The target is the copper chaperone PCu(A)C from Thalassotalea euphylliae, and the binder is a minibinder of 82 residues.

Target sequence: MKLFVQLITAVTLFTASFHSVAKSAEIVVEDAYVREVIPGNSVTSAYMTITNQGGQAIKLVAAKSDDIPLIEIHEHTMHDGMMKMGQVAFVEIDANAQVKLQPMGLHLMMFDLEQPLAAGQQIAVTLVFDNNTSLDVNLPVRSIKTMKKQAKHHHH
Starting binder sequence: MERLEKEIREEFQKLLEKYAESDDPELSQAVAEYIFDTPLTKENLKKFLSYLKEFDYEDSELLKDLINIVKRYIEKYEKEEQ

A model of the two together, with the target as the first chain:
């Protein structure tokens, strides 16, 4: 009996020593797409919902693609009564929270397109986070010409 | 010609402000990007008009206003070339 109790205490102390390993954040991307390029323009935008399932806040700091020469994180702001797009350094996503990149909000701006992006194509993008992780996302190219007005639905 | 491009940018900016709370954020974003990076030449406005006429939107006031602005400035370019 006395020897068994001492052995349990020693085992408990050893297991406590293994709690120094840090967890990586879990990141989920949903509803991702790129808008088709409008004729005469060399830029477009991409949108998505990013969910941080991890226990620590993370920052999206960059996006890159072999198909897109330059990608910046942008946001719409109101300045002196004028709508203005501008680059931001990052998007912060709190622990167990999500952020939407969406039209007229936060978005990925895609520049210097060497070829038109047409509806039905797929674009690979790598999202880069401040915790030294990256995530590869495939983005379908979509047209906005056939978008139907979304109604608010409340079924109760 | 610089005068017309300045006028077009101002008209598009007013359009974005008029429809800032509309439920057509996709089209608003497209206009904002067009202002941001596109030379507003007669050729590009004609391409834009052709694109806008392909929309299958019902009763979009933003789309109607946008088409009217683009048509008006194409006509202004054509008058100044004569």
């Amino acid at each position: 009996m006395k020897l068994f109790v001492q052995l349990i205490t020693a085992v408990t102390l050893f297991t406590a020593s293994f709690h120094s390993v840090a967890k990586s954040a879990e990141i989920v991307v949903e509803d991702a797409y790129v808008r088709e390029v409008i004729p005469g323009n060399s830029v477009t935008s991409a949108y998505m919902t990013i969910t941080n399932q991890g226990g620590q806040a993370i920052k999206l700091v960059a996006a890159k693609s072999d198909d897109i020469p330059l990608i910046e994180i942008h946001e719409h702001t109101m300045h002196d009564g004028m709508m203005k797009m501008g680059q931001v350094a990052f998007v912060e996503i709190d622990a167990n929270a999500q952020v939407k990149l969406q039209p007229m909000g936060l978005h990925l701006m895609m520049f210097d397109l060497e070829q038109p992006l047409a509806a039905g194509q797929q674009i690979a993008v790598t999202l880069v986070f401040d915790n030294n992780t990256s995530l590869d996302v495939n983005l379908p190219v979509r047209s906005i010409k056939t978008m139907k007005k979304q109604a608010k639905h409340h079924h109760h | 010609m610089e005068r017309l491009e300045k006028e077009i940018r101002e008209e598009f900016q007013k359009l974005l402000e008029k429809y800032a709370e509309s439920d057509d954020p996709e089209l608003s974003q497209a206009v904002a990007e067009y202002i941001f990076d596109t030379p507003l030449t007669k050729e590009n406005l004609k391409k834009f008009l052709s694109y806008l006429k392909e929309f299958d939107y019902e009763d979009s006031e933003l789309l109607k206003d946008l088409i009217n602005i683009v048509k008006r400035y194409i006509e202004k370019y054509e008058k100044e070339e004569q």

The structures described here are computed models, and every stated effect on binding comes from a computed interface score, not from an experiment.

Step 1 combines two substitutions, E54K and D56E, in the starting binder. Glu54, in helix 3, forms a salt bridge with the target's Lys145, and Asp56, in the loop that follows, shares a backbone-to-backbone hydrogen bond with the same residue. The pair is computed to be neutral, so the starting binder remains the working design. Neither new side chain holds a steady contact with the target. Binder residues Leu27 and Tyr51 both gain packing against the target's Ile144, which may offset the lost polar contacts.

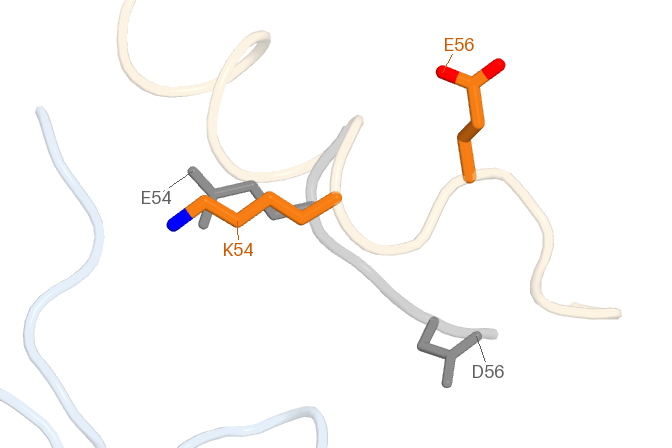
Close-up of D56E and E54K, with the old binder (gray side chains) laid onto the new pose (orange side chains); no target residue, which would be blue, is close enough to be drawn. The close-ups each come from a single predicted structure, whose polar contacts are dashed; only those that persist from model to model count as bonds in the text.

Step 2 tests E33D with Y57M. Glu33, in helix 2, bridges to the target's Arg35, hydrogen-bonds to Ser45 and packs against Thr44 and Met109. Tyr57, in a loop, uses its side chain to hydrogen-bond to the backbone of Ile144. Predicted binding is essentially unchanged, and the working design stays as it was. Asp33 keeps the salt bridge, the hydrogen bond and the Met109 contact, while Met57 has no steady target contact. Aspartate carries the same charge as glutamate, which probably helps to explain the small effect.

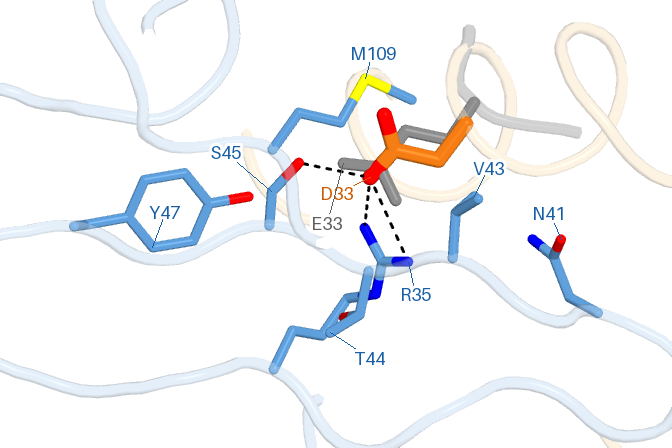
Close-up of E33D, with target residues Arg35, Asn41, Val43, Thr44, Ser45, Tyr47 and Met109.

Step 3 is a single substitution, D23E, in the loop before helix 2. Asp23 has no steady contact with the target in this model. The change scores level with the working design, which is retained. Glu23 makes no steady contact either, and the charge is the same, so a negligible effect is unsurprising.

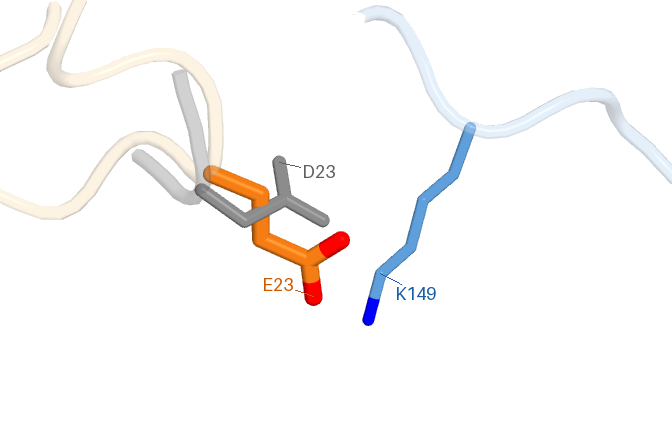
Close-up of D23E, with target residue Lys149.

Step 4 joins Y34Q and K47L. Tyr34, in helix 2, packs against the target's Ile38, and Lys47, in helix 3, lies against Pro39. Together they are predicted to strengthen binding, and both are carried forward into a new working design. Gln34 now hydrogen-bonds to Asn41, while Leu47 still covers Pro39. A polar amide suits asparagine and an uncharged side chain suits proline, a plausible reason for the gain, though the two contributions cannot be separated.

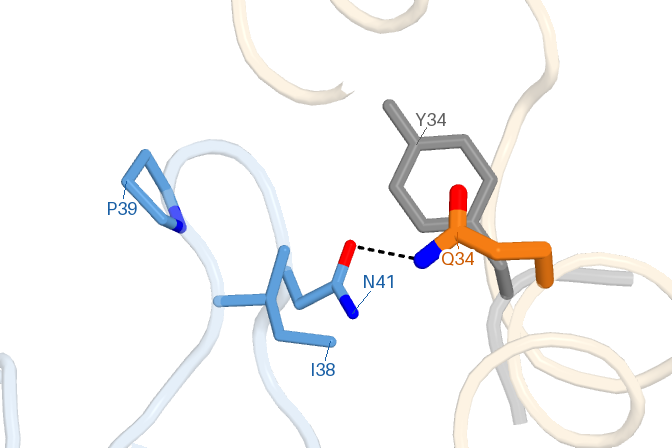
Close-up of Y34Q, with target residues Ile38, Pro39 and Asn41.

Step 5 applies D23T and F48W. In the new working design Asp23 does form a salt bridge, with the target's Lys148, and Phe48, in helix 3, packs against Ile38. The double change is inferior by the score and is dropped. Thr23 touches nothing steadily, and Trp48 rests on Ile38 just as phenylalanine did. The larger aromatic ring thus brings no additional contact, but the model does not show which substitution is responsible.

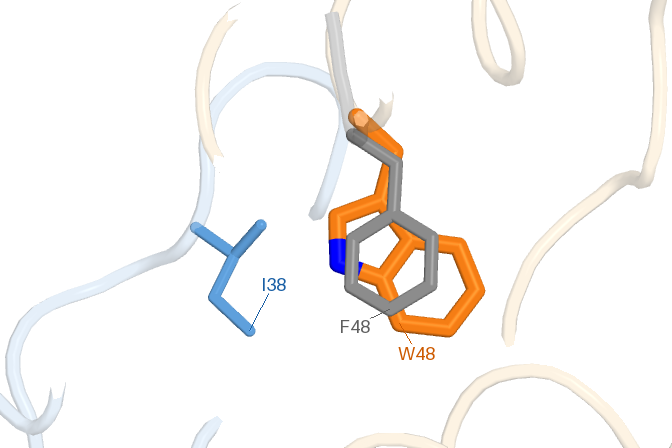
Close-up of F48W, with target residue Ile38.

Step 6 returns to E33D, now paired with L47V. Glu33 still bridges to Arg35, hydrogen-bonds to Ser45 and packs against Met109; Leu47 covers Pro39. This pair scores far below the working design, which is kept. Both new residues preserve the contacts of the old ones. The visible losses lie elsewhere in the binder: Gln13 leaves Met82, Gln29 loses its hydrogen bond to His107, and Thr38 no longer packs against Asn41. These contacts do not readily explain so large a drop.

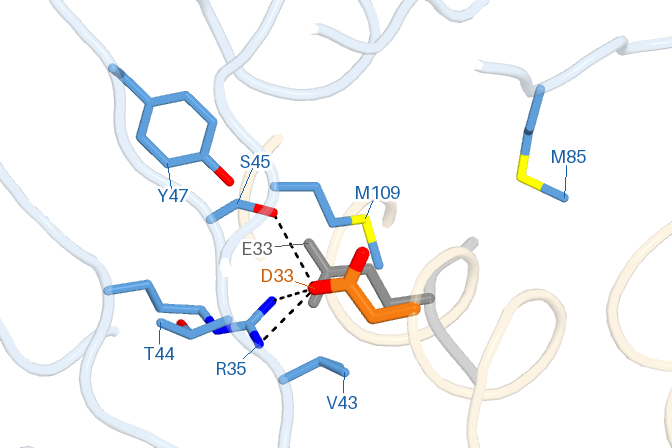
Close-up of E33D, with target residues Arg35, Val43, Thr44, Ser45, Tyr47, Met85 and Met109.

Step 7 introduces Q13L and S60W. Gln13, in helix 1, packs against the target's Met82, and its side chain hydrogen-bonds to the backbone of Met83. Ser60, in a loop, makes only marginal contact with Lys148. Predicted binding is weaker, and the substitutions are not kept. Leu13 packs against Met83 but cannot replace the hydrogen bond, a likely part of the cost. Trp60 does settle against Lys148, yet Asp23 loses its salt bridge to that same lysine.

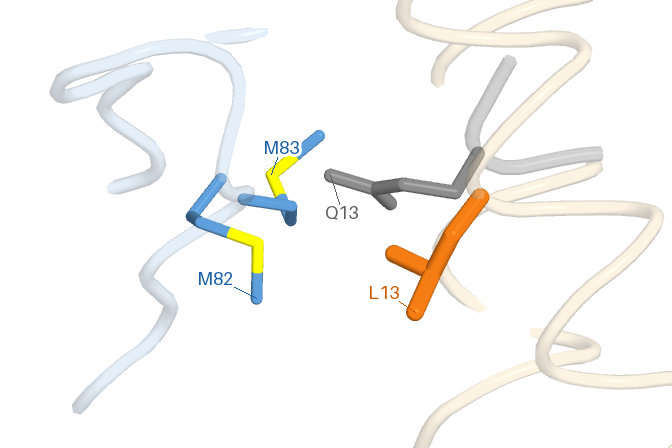
Close-up of Q13L, with target residues Met82 and Met83.

Step 8 places Q13R beside Q29E. Gln13 has the methionine contacts just described. Gln29, in helix 2, hydrogen-bonds to the target's His76 and His107 and to the backbone of Met104, and it packs against all three residues and Pro103. The combination is computed to be strongly unfavorable, so the working design stands. Arg13 finds no steady partner, and Glu29 loses His107 altogether while keeping His76. The likeliest reason is the loss of polar contacts at both positions, with no way to divide the blame.

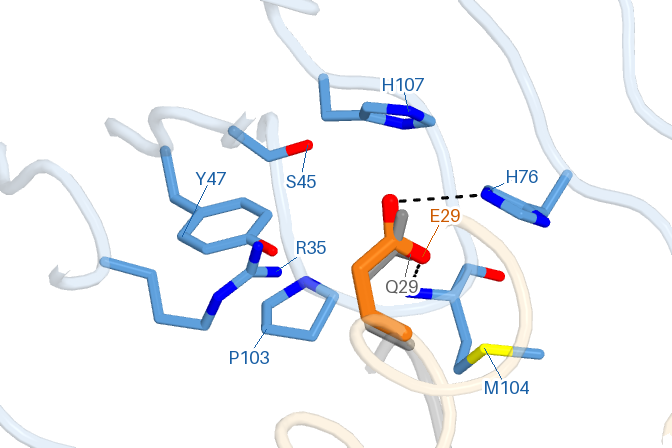
Close-up of Q29E, with target residues Arg35, Ser45, Tyr47, His76, Pro103, Met104 and His107.

Step 9 makes one substitution, E26V. Glu26, in helix 2, packs against Pro103, Ile144 and Met147 of the target. The change is predicted to weaken binding greatly, and glutamate is retained. Val26 still reaches Pro103 and Ile144 but not Met147. Valine is shorter and uncharged, which may matter here, although one lost contact seems a small cause for such a large effect.

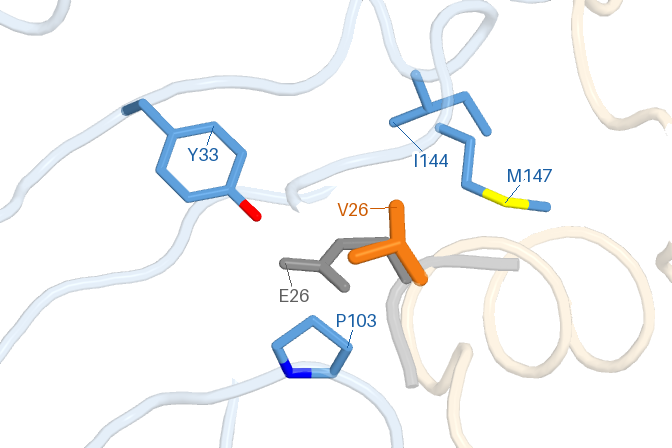
Close-up of E26V, with target residues Tyr33, Pro103, Ile144 and Met147.

Step 10 alters two more residues of helix 2, through A32P and F36Y. Ala32 only grazes the target's His76 and Met85, while Phe36 packs against Lys84 and Met85. The double substitution is inferior by a wide margin, and the working design is unchanged. The binder can no longer be placed reliably on the target, so its new contacts cannot be read. Proline fits poorly inside a helix, which makes A32P a reasonable suspect, but F36Y is not tested separately.

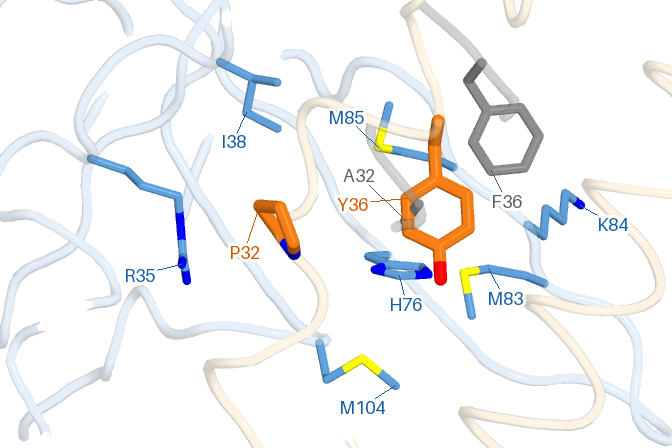
Close-up of F36Y and A32P, with target residues Arg35, Ile38, His76, Met83, Lys84, Met85 and Met104.

Step 11 brings in two lysines, E33K and F55K. Glu33 has its salt bridge to Arg35, its hydrogen bond to Ser45 and its packing against Met109. Phe55, in the loop after helix 3, packs against the target's Ile144 and Lys145. Predicted binding is much weaker, and neither lysine is kept. Once more the model offers no dependable position for the binder. Both lysines would probably face positive charge on the target, from Arg35 and Lys145, and repulsion would fit the result.

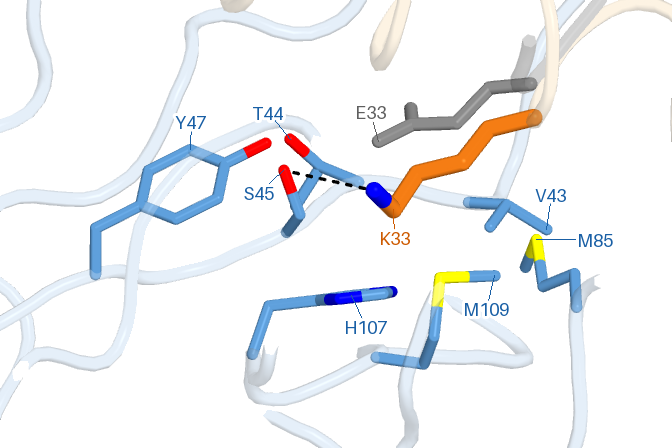
Close-up of E33K, with target residues Val43, Thr44, Ser45, Tyr47, Met85, His107 and Met109.

Step 12 is T38H, in the loop between helices 2 and 3. Thr38 hydrogen-bonds to the target's Asn41 and packs against it. By the score the two versions are about equal, and threonine stays. His38 makes both contacts too, though the neighboring Gln34 gives up its own hydrogen bond to Asn41. Both side chains can hydrogen-bond, which may be why the exchange matters little.

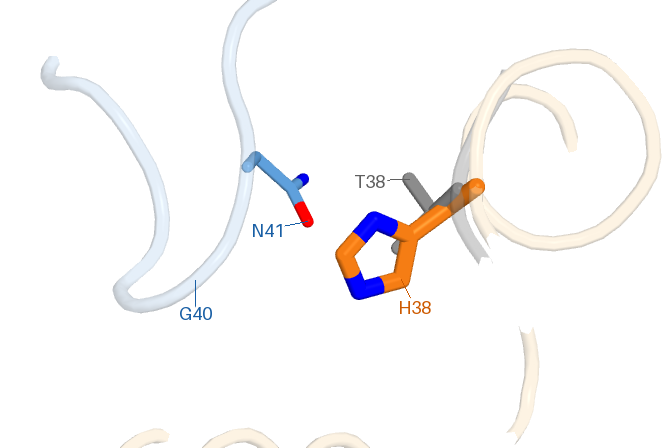
Close-up of T38H, with target residues Gly40 and Asn41.

Step 13 substitutes P25M at the start of helix 2, where Pro25 packs against the target's Pro103. The effect is computed to be negligible, and the working design keeps its proline. Met25 packs against Met104 instead, so one nonpolar contact appears to stand in for another.

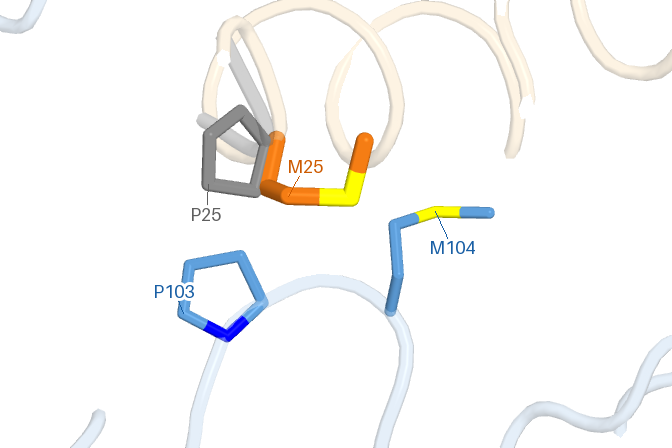
Close-up of P25M, with target residues Pro103 and Met104.

Step 14 repeats D23E, this time in a design where Asp23 has its salt bridge to Lys148. Predicted binding again barely moves, and aspartate remains. Glu23 holds no steady contact, which suggests that this salt bridge adds little to the score.

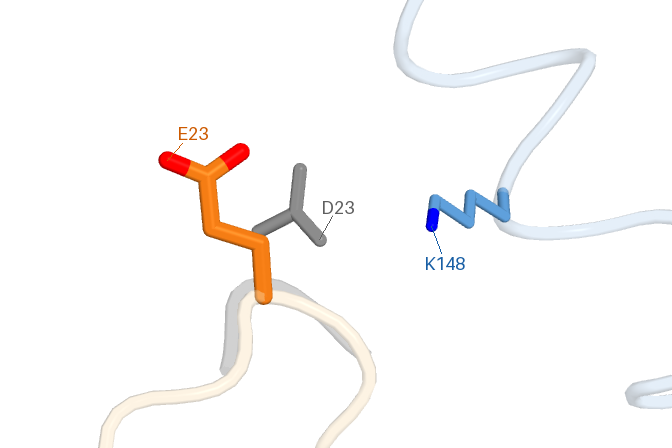
Close-up of D23E, with target residue Lys148.

Step 15 couples E33L with E54K. Glu33 serves Arg35, Ser45 and Met109 as before, and Glu54 bridges to the target's Lys145. The pair scores below the working design and is set aside. Leu33 keeps only Met109, and Lys54 has no more than a marginal contact with Lys145. A nonpolar leucine cannot pair with Arg35, a probable contributor, though the second substitution clouds the reading.

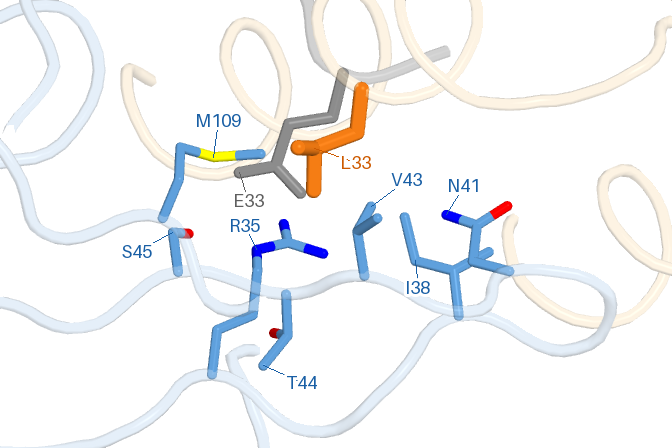
Close-up of E33L, with target residues Arg35, Ile38, Asn41, Val43, Thr44, Ser45 and Met109.

Step 16 is D37F, near the end of helix 2, where Asp37 packs against the target's Val43. This substitution is computed to be favorable and enters the working design. Phe37 keeps Val43 and adds Met85, Met109 and Phe111. A large nonpolar ring probably suits this patch better than a charged group, and because D37F is made alone, the gain belongs to it.

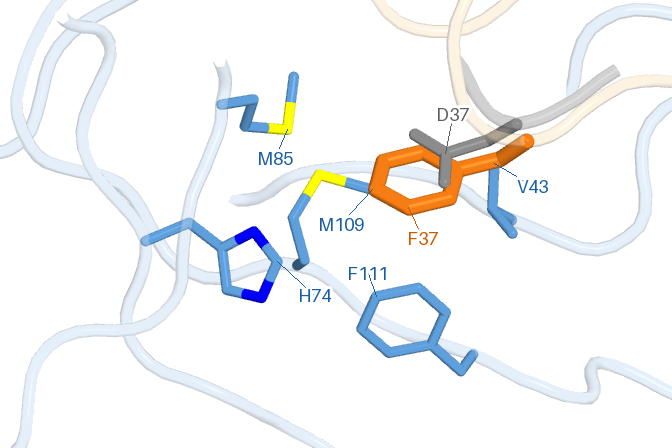
Close-up of D37F, with target residues Val43, His74, Met85, Met109 and Phe111.

The best design overall is therefore the starting binder with Y34Q, K47L and D37F, and its predicted binding is stronger than that of the start.

Final binder sequence: MERLEKEIREEFQKLLEKYAESDDPELSQAVAEQIFFTPLTKENLKLFLSYLKEFDYEDSELLKDLINIVKRYIEKYEKEEQ

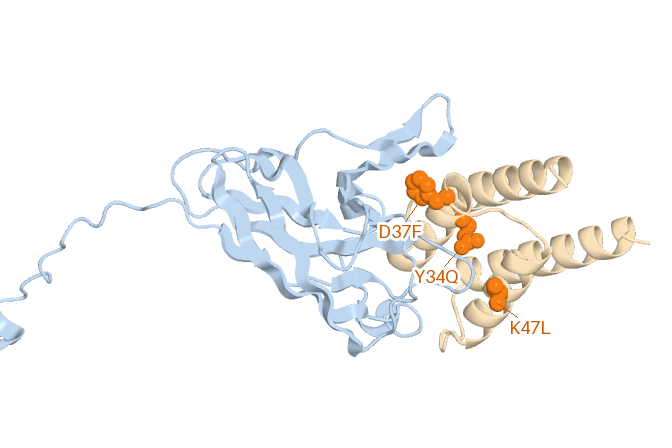
The whole final complex, with the target in pale blue, the binder in pale orange and the side chains that differ from the start as orange spheres.

For this target, the predictions favor a binder whose helix 2 carries much of the interface and mixes polar with nonpolar side chains. The clearest lessons come from single substitutions: position 37 favors a large aromatic residue against Val43, Met85, Met109 and Phe111, and position 26 favors glutamate over valine. At position 33 an acidic residue matches Arg35 and Ser45. Lysine and leucine there both accompany losses, but always with a second change, and aspartate gives mixed results in its two pairings. Glutamine at positions 13 and 29 supplies hydrogen bonds to the methionine backbone and the histidines, and the pairs that replace it score worse.

Around the loop from Ile38 to Asn41, the predictions favor glutamine at position 34 and leucine at position 47, a gain known only for the two together. Phe48 and Tyr51 also pack here; replacing Phe48 with tryptophan, alongside D23T, brings no benefit. Near Lys145 and Lys148, acidic residues look natural, yet losing their salt bridges can cost little, as D23E shows. Positions 25 and 38 tolerate the single changes tried. What the predictions advise against is a proline within helix 2 and new positive charge facing Arg35 or Lys145, with the caution that each was tested only in combination.